User: What surface does the binder cover on this CARD domain-containing protein from Clupeocephala?

Target: MVLSKARNTFLASVLKSVIKQLLDDLLEDKVLNDEETDSVTEENSARAEQARCLIDMVRKKGGKASEKMIARVQERDPWLPGSLPR

Starting minibinder: SEEEEEEEEEEEEKVVKLQIKALKKLLKKMSKAIKAKDGAEYRRLKAQFEIILEMLMDGKDEEKVKEYLKKHKKEIKEILRLKKKLDELMAQ

The predicted pose of the binder on its target:
């Protein structure tokens, strides 16, 4: 219960552009398909709900999908050579 | 089957290790972004940190979360130490 409330507070601070970027990345990696990415944004108007929906979908797809999402979340490091913002 | 359950737990443990490693790495990068006064980079890194933290906690009850925290006690203590240092920098 307490952890759930803390999670909702954190998710409310997540930027919409970060969620959109992750959806594009995971679509490219074939972790998600077009219908799944649309579901995240169309069925959830609040950013916190979109982030939770995305995270739940990836978790249910298994450990390899989760590893790809972890990598994509971190791939956007501008301090590394060859890293470019999207 | 028990063999399939063991394989799933090994994959979950690998994911948890990656998540904890990523959280620690992100806190260090956030500290650098604050020192460089790069607010956009700080906000981007903070969003990444929050997403990975939510992945770590997603689908787990509180007992399972406590189990992972015990297994990674050393790394979690370092994450908390870095978080506290980051909070101090933000207060300045």
């Amino acid at each position: 219960m307490v952890l759930s409330k803390a999670r909702n507070t954190f998710l409310a601070s997540v930027l919409k552009s970060v969620i959109k970027q992750l959806l594009d990345d995971l679509l490219e990696d074939k972790v998600l398909n077009d219908e799944e990415t649309d579901s995240v944004t169309e069925e959830n108007s609040a950013r916190a709900e979109q982030a939770r929906c995305l995270i739940d979908m990836v978790r249910k797809k298994g450990g390899k999908a989760s590893e790809k999402m972890i990598a994509r979340v971190q791939e956007r490091d501008p301090w590394l050579p060859g890293s470019l913002p999207r | 089957s028990e063999e399939e359950e063991e394989e799933e737990e090994e994959e979950e443990e690998k994911v948890v290790k990656l998540q904890i490693k990523a959280l620690k790495k992100l806190l260090k990068k956030m500290s650098k972004a604050i020192k460089a006064k790069d607010g956009a980079e700080y906000r981007r890194l903070k969003a990444q940190f929050e997403i990975i933290l939510e992945m770590l906690m997603d689908g787990k009850d509180e007992e399972k979360v406590k189990e992972y925290l015990k297994k990674h006690k050393k790394e979690i203590k370092e994450i908390l130490r870095l978080k506290k240092k980051l909070d101090e920098l933000m207060a300045q």

Model: The site is a mostly helical face bordered by loops, taking in target residues from Arg7 to Leu22 and from Ile55 to Leu84. Every structure and binding effect here is computed, not measured. The starting design, our first baseline, has no reliably predicted pose.

User: How does binding change with binder leucine 26 to phenylalanine and arginine 43 to alanine?

Model: Predicted binding improves, making this mutant the baseline. A pose emerges, with the ring from helix 1 against target Val73 and Gln74, and the alanine from helix 2 against Phe10. Both offer nonpolar contact, though neither is tested alone.

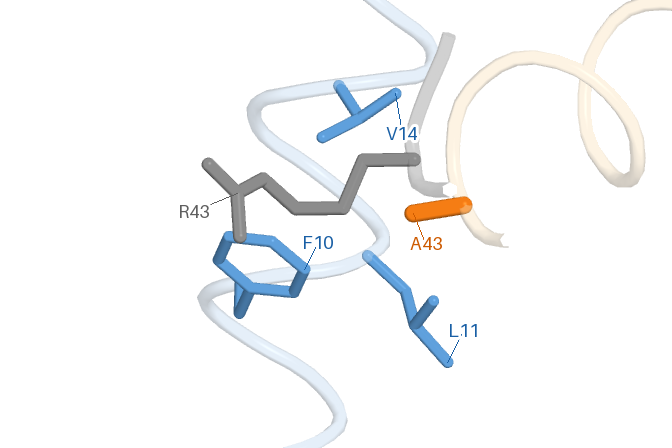
Arginine 43 to alanine near Phe10, Leu11 and Val14, with the old binder laid onto the new pose (old side chain gray, new orange, target residues blue). In every panel, a dashed line is a polar contact in that particular model; only those that persist from model to model count as bonds in the text.

User: Does affinity rise or fall with alanine 47 to glutamate and aspartate 58 to tyrosine?

Model: It is predicted to fall, so the baseline stays. The pose becomes uncertain. The glutamate may bring charge too near target Val14 and Leu15, while the tyrosine forfeits a salt bridge to target Arg59.

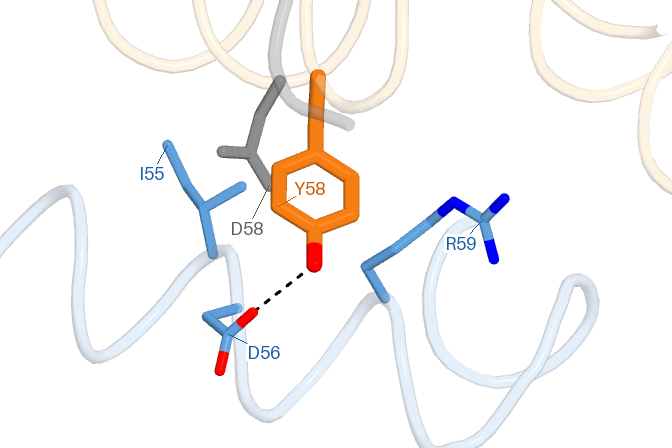
Aspartate 58 to tyrosine near target Ile55, Asp56 and Arg59.

User: Any penalty from glutamine 48 to aspartate and glutamate 54 to aspartate?

Model: Yes, a large predicted one, so both are dropped. No dependable pose remains. Binder Gln48 hydrogen-bonds to the target backbone at Val73 and Arg76, which a shorter side chain lacking a donor probably cannot do. Shortening binder Glu54, against target Ile55, may also matter.

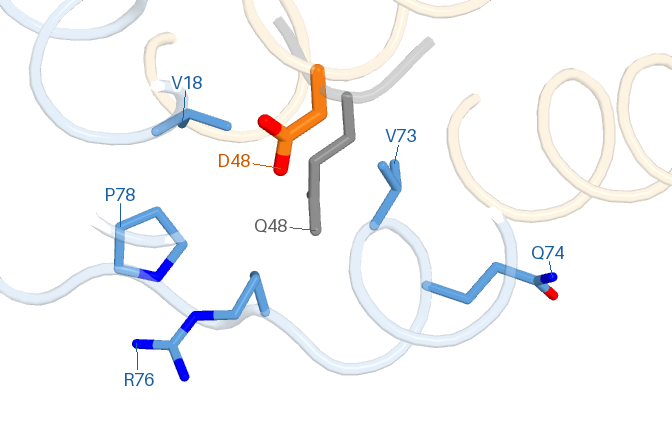
Glutamine 48 to aspartate, laid onto the earlier pose, near target Val73 and Arg76.

User: Does glutamate 54 to tyrosine make the binder less sticky?

Model: Yes, in the prediction, and the baseline stands. The glutamate rests on target Ile55, whereas the mutant has no clear pose. Perhaps a rigid ring is too bulky here.

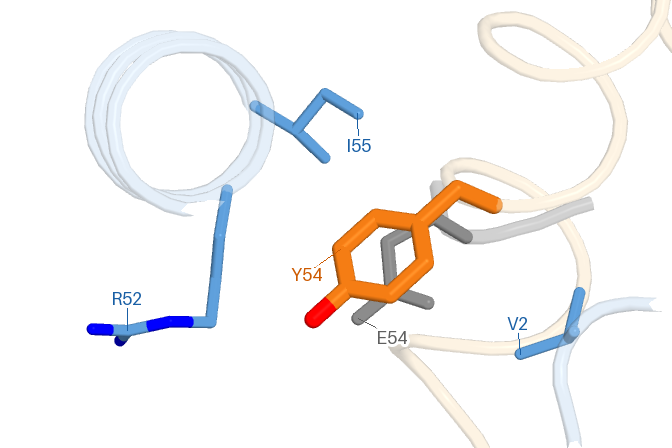
Glutamate 54 to tyrosine near target Arg52 and Ile55.

User: Would glutamate 12 to glutamine bind weaker or stronger?

Model: Stronger, by prediction, and it joins the baseline. Neither side chain on helix 1 touches the target consistently, so contacts do not explain the gain.

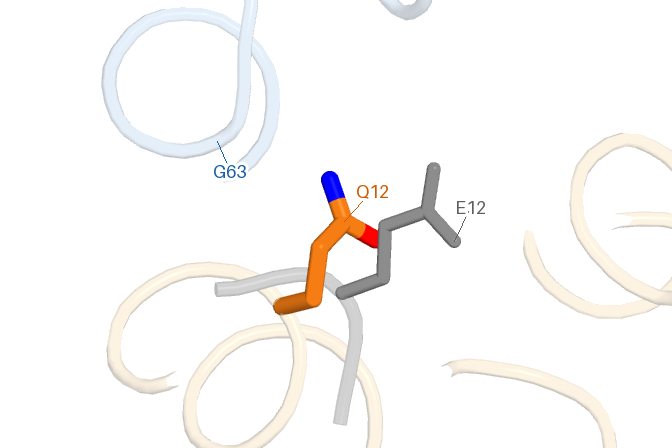
Glutamate 12 to glutamine near target Gly63.

User: What do glutamine 19 to leucine and glutamate 54 to methionine do?

Model: They leave predicted binding about level and are not kept. Leucine touches target Ile70 just as glutamine does. Methionine trades a salt bridge with target Arg52 for packing along Ala51 and Arg52, while keeping Ile55.

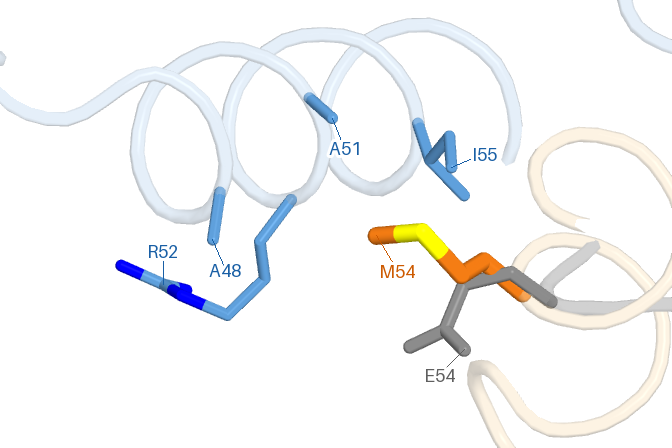
Glutamate 54 to methionine near target Ala51, Arg52 and Ile55.

User: Is affinity gained or lost with alanine 40 to serine and methionine 55 to leucine?

Model: A large loss is expected, so the baseline holds. The pose is no longer reliable. Binder Ala40 has no steady contact, but binder Met55 nestles among target Ile55, Ser66, Met69 and Ile70. Branched leucine may fit that hollow poorly, though the pair leaves the cause open.

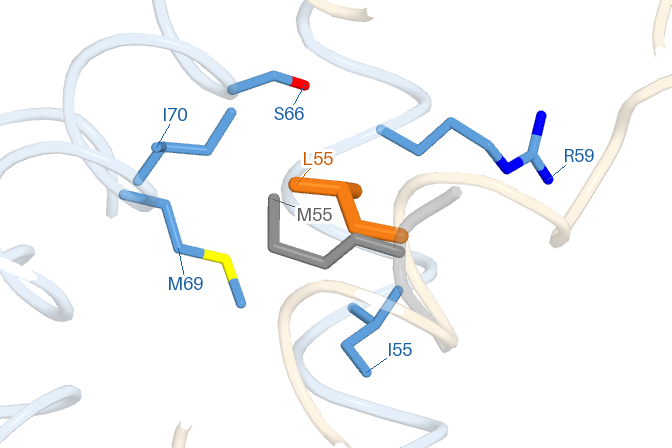
Methionine 55 to leucine near target Ile55, Ser66, Met69 and Ile70.

User: Is there a cost to glutamate 11 to arginine and glutamate 41 to alanine?

Model: None; the prediction is a bonus, and both are kept. Where glutamate grazes target Gly63 and Lys64, arginine packs on them and forms a salt bridge with Glu67, despite Lys64's like charge. The alanine touches target Pro78 as well as Trp79, and binder Asp38 gains a hydrogen bond to Trp79. Either replacement could be responsible.

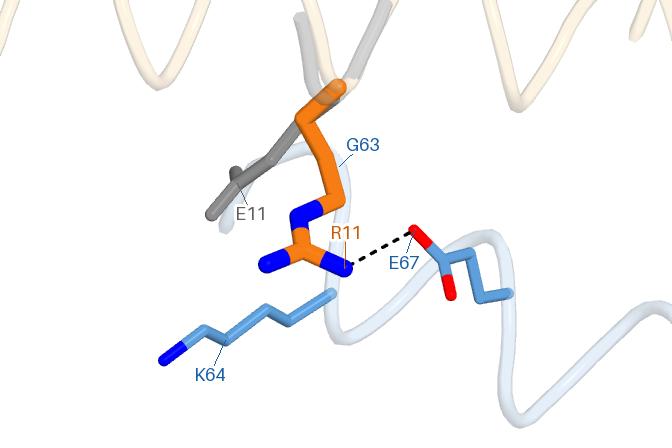
Glutamate 11 to arginine near target Gly63, Lys64 and Glu67.

User: Is the binder less sticky with leucine 45 to phenylalanine, methionine 57 to glutamine and methionine 90 to alanine?

Model: No, it is modelled as stickier, and all three carry forward. The ring adds target Asp77 to leucine's contacts with Pro78 and Trp79, although binder Ala41 loses Pro78. Position 57 makes no steady contact, and 90, on helix 3, gives up only a brush with target Arg7. Aromatic packing is a plausible but unproven cause.

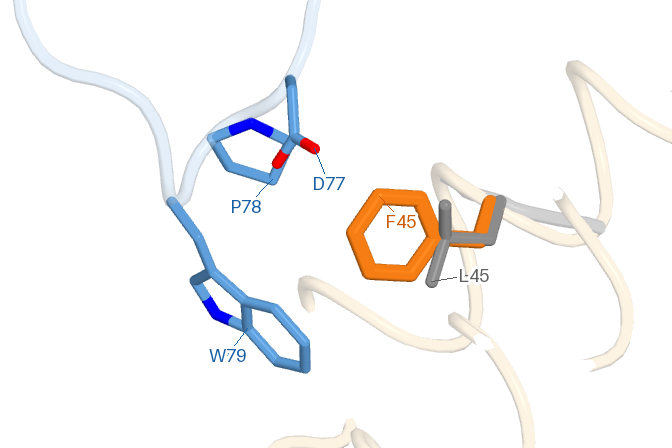
Leucine 45 to phenylalanine near target Asp77, Pro78 and Trp79.

User: Weaker or stronger with lysine 25 to arginine and lysine 46 to arginine?

Model: Roughly equal as computed, so the lysines stay. Position 25 turns a light touch on target Gln74 into a hydrogen bond, and 46 no longer sits by the like-charged target Arg7. Binder Glu54 loses its salt bridge, possibly offsetting this.

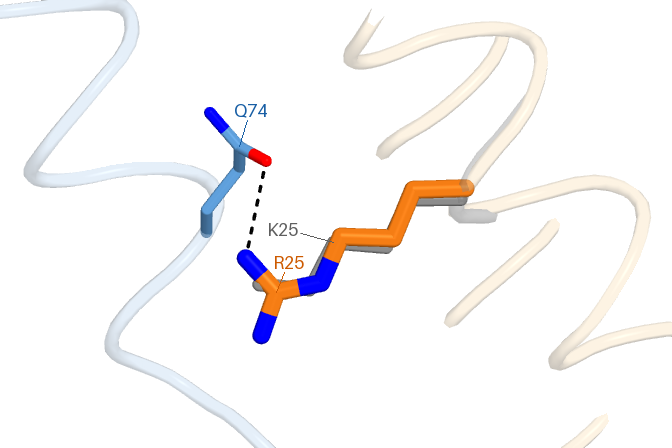
Lysine 25 to arginine near target Gln74.

User: How do arginine 11 to alanine and glutamate 54 to glycine affect binding?

Model: They boost predicted binding and form the new baseline. Salt bridges to target Glu67 and Arg52 disappear, leaving alanine against Gly63 and glycine just grazing Ile55. Lost contacts do not explain a gain, but those bridges appear dispensable.

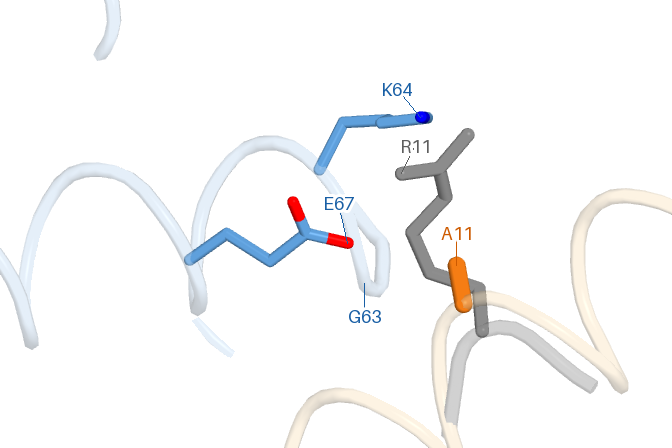
Arginine 11 to alanine near target Gly63, Lys64 and Glu67.

User: Is affinity likely to rise or fall with phenylalanine 26 to tryptophan and isoleucine 52 to methionine?

Model: It is predicted to fall sharply, so neither is kept. Methionine retains target Ile70 and Val73, but the larger ring leaves Val73 for Pro78. Binder Lys32, Ala33 and Asp38 all lose target Trp79, suggesting that this end of the interface is pried apart.

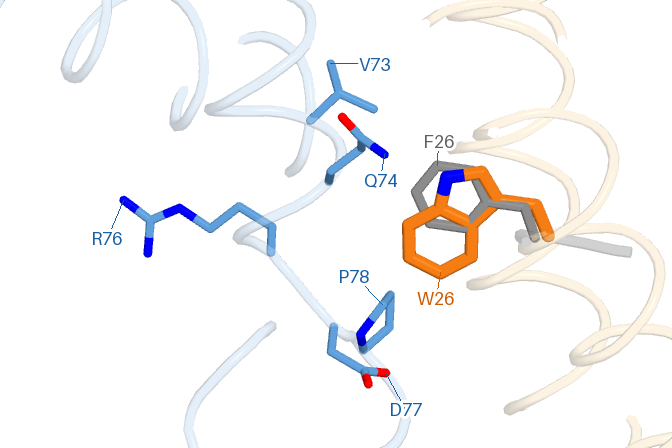
Phenylalanine 26 to tryptophan near target Val73, Gln74 and Pro78.

User: Any penalty from alanine 41 to tryptophan and isoleucine 52 to valine?

Model: Yes, a computed penalty, and the baseline stays. Position 41 swaps target Trp79 for Leu84 and Pro85, while binder Ala33 and Asp38 also lose Trp79. The shorter valine loses target Ile70 and hardly reaches Val73. Crowding at one spot and underfilling at the other could both contribute.

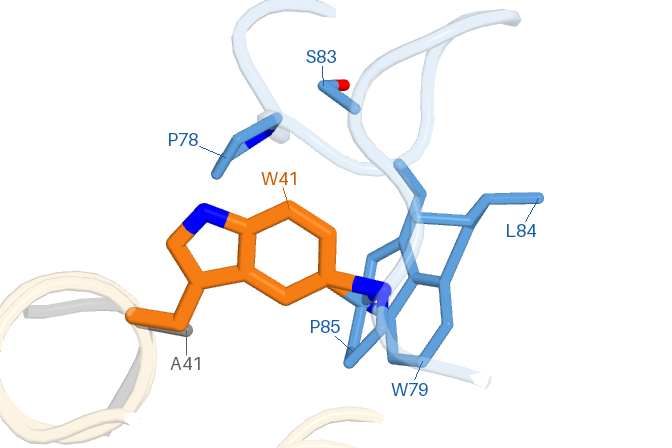
Alanine 41 to tryptophan near target Trp79, Leu84 and Pro85.

User: Do alanine 11 to arginine and glutamine 19 to leucine reduce stickiness?

Model: No, the mutant is predicted to be about equally sticky and is set aside. Arginine adds contact with the like-charged target Lys64 without regaining the Glu67 bridge, and leucine again rests on Ile70. This hints that glycine 54 matters more to the earlier gain than alanine 11.

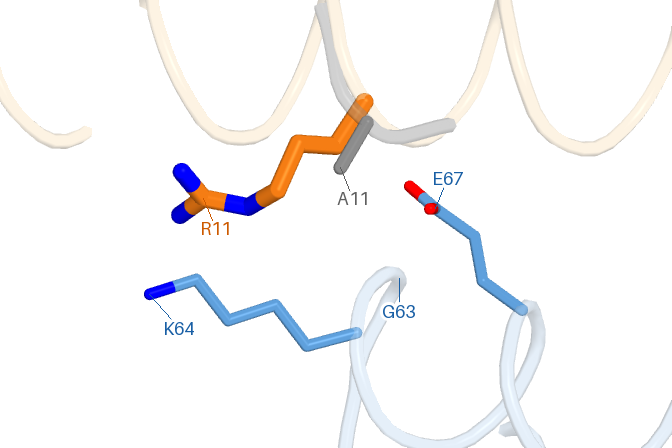
Alanine 11 to arginine near target Gly63, Lys64 and Glu67.

User: Would glutamate 8 to arginine bind weaker or stronger?

Model: Probably neither, by the model, so glutamate stays. Its packing on target Gly62 and hydrogen bond to the Gly63 backbone vanish. New contacts elsewhere, including a salt bridge from binder Glu62 to target Arg59, may compensate.

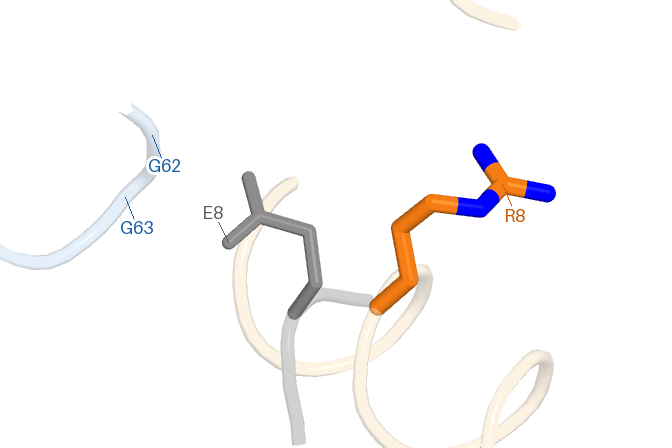
Glutamate 8 to arginine near target Gly62 and Gly63.

User: What happens with leucine 18 to tyrosine, glycine 39 to tyrosine and methionine 55 to tryptophan?

Model: Predicted binding erodes badly, and all are dropped. No trustworthy pose survives. The original residues meet target Ile70, the edge of Phe10 and the hollow by Met69, respectively. Any of the three large rings might overcrowd its site.

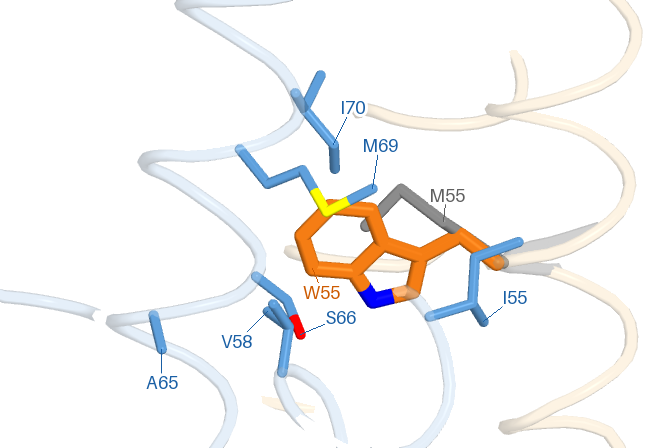
Methionine 55 to tryptophan, laid onto the earlier pose, near target Ile55, Ser66, Met69 and Ile70.

User: Does alanine 33 to isoleucine gain or lose affinity?

Model: It is expected to lose a great deal, so alanine stays. The alanine on helix 1 lies against target Trp79, but isoleucine makes no steady contact. The pose shifts and binder Phe45 also loses Trp79. This single replacement suggests there is little room beside that ring.

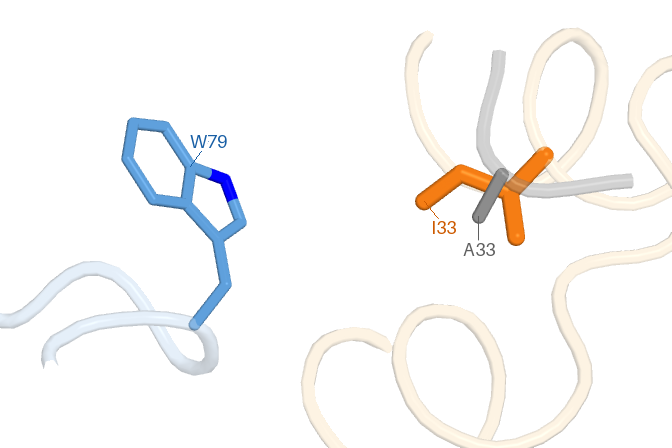
Alanine 33 to isoleucine near target Trp79.

User: Is there a cost to leucine 18 to proline and alanine 90 to leucine?

Model: A heavy one is predicted, leaving the baseline unchanged. The pose becomes uncertain. Proline probably disrupts helix 1 where leucine packs on target Ile70. Position 90 only skims target Arg7, making it the less likely cause.

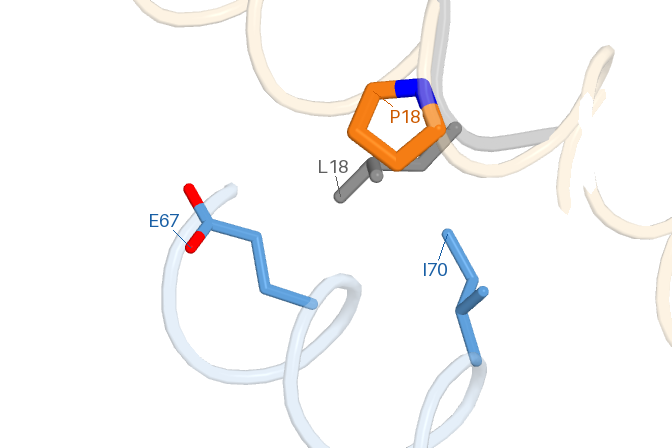
Leucine 18 to proline, laid onto the earlier pose, near target Glu67 and Ile70.

User: Is the binder less sticky with glutamate 8 to tyrosine and alanine 47 to leucine?

Model: Yes, as modelled, so neither is kept. Tyrosine loses target Gly62 and Gly63, a loss tolerated with arginine. Leucine keeps target Leu15 but trades Val18 for Val14, and binder Ala43 loses Phe10 and Val14. The extra bulk may lift helix 2 away.

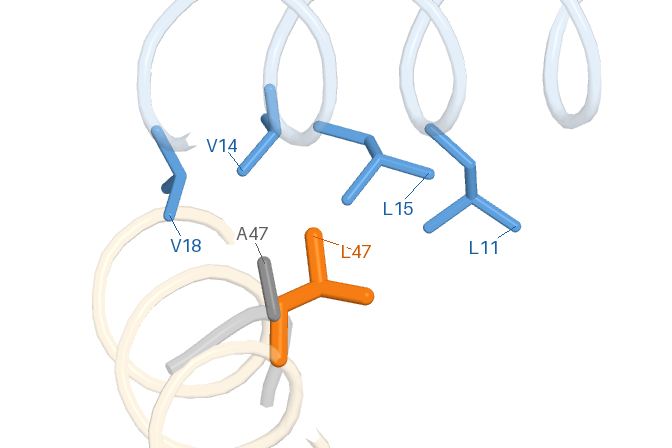
Alanine 47 to leucine near target Val14, Leu15 and Val18.

User: Which design is best overall?

Model: The baseline completed by arginine 11 to alanine and glutamate 54 to glycine. Its interface is confidently modelled and its predicted binding far exceeds the start's. It also carries binder Gln12, Phe26, Ala41, Ala43, Phe45, Gln57 and Ala90.

Final sequence: SEEEEEEEEEAQEKVVKLQIKALKKFLKKMSKAIKAKDGAAYARFKAQFEIILGMLQDGKDEEKVKEYLKKHKKEIKEILRLKKKLDELAAQ

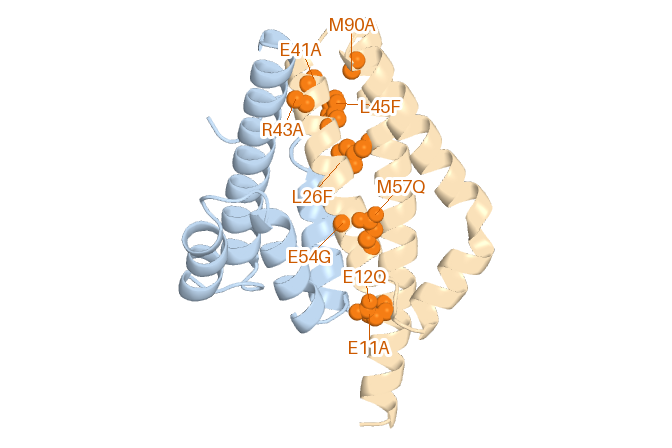
The final complex, with the target pale blue, the binder pale orange and side chains differing from the start as orange spheres.

User: What does this target want from a binder?

Model: The predictions favor closely fitted, mostly nonpolar side chains, though much of the evidence comes from combined replacements. Binder Leu18, Phe26, Ile52 and flexible Met55 cover the target around Met69, Ile70 and Val73. Alanines at 33 and 41 leave room for target Trp79, which binder Phe45 packs against and Asp38 hydrogen-bonds to. Alanines at 43 and 47 suit the target's stretch from Phe10 to Val18.

Among polar contacts, the predictions favor keeping binder Gln48 on the target backbone and Asp58 by target Arg59, while salt bridges from positions 11 and 54 seem optional. They disfavor bulk at binder positions 33, 41 and 47, tryptophan at 26, tyrosine at 54, charge beside target Leu15, and proline within helix 1.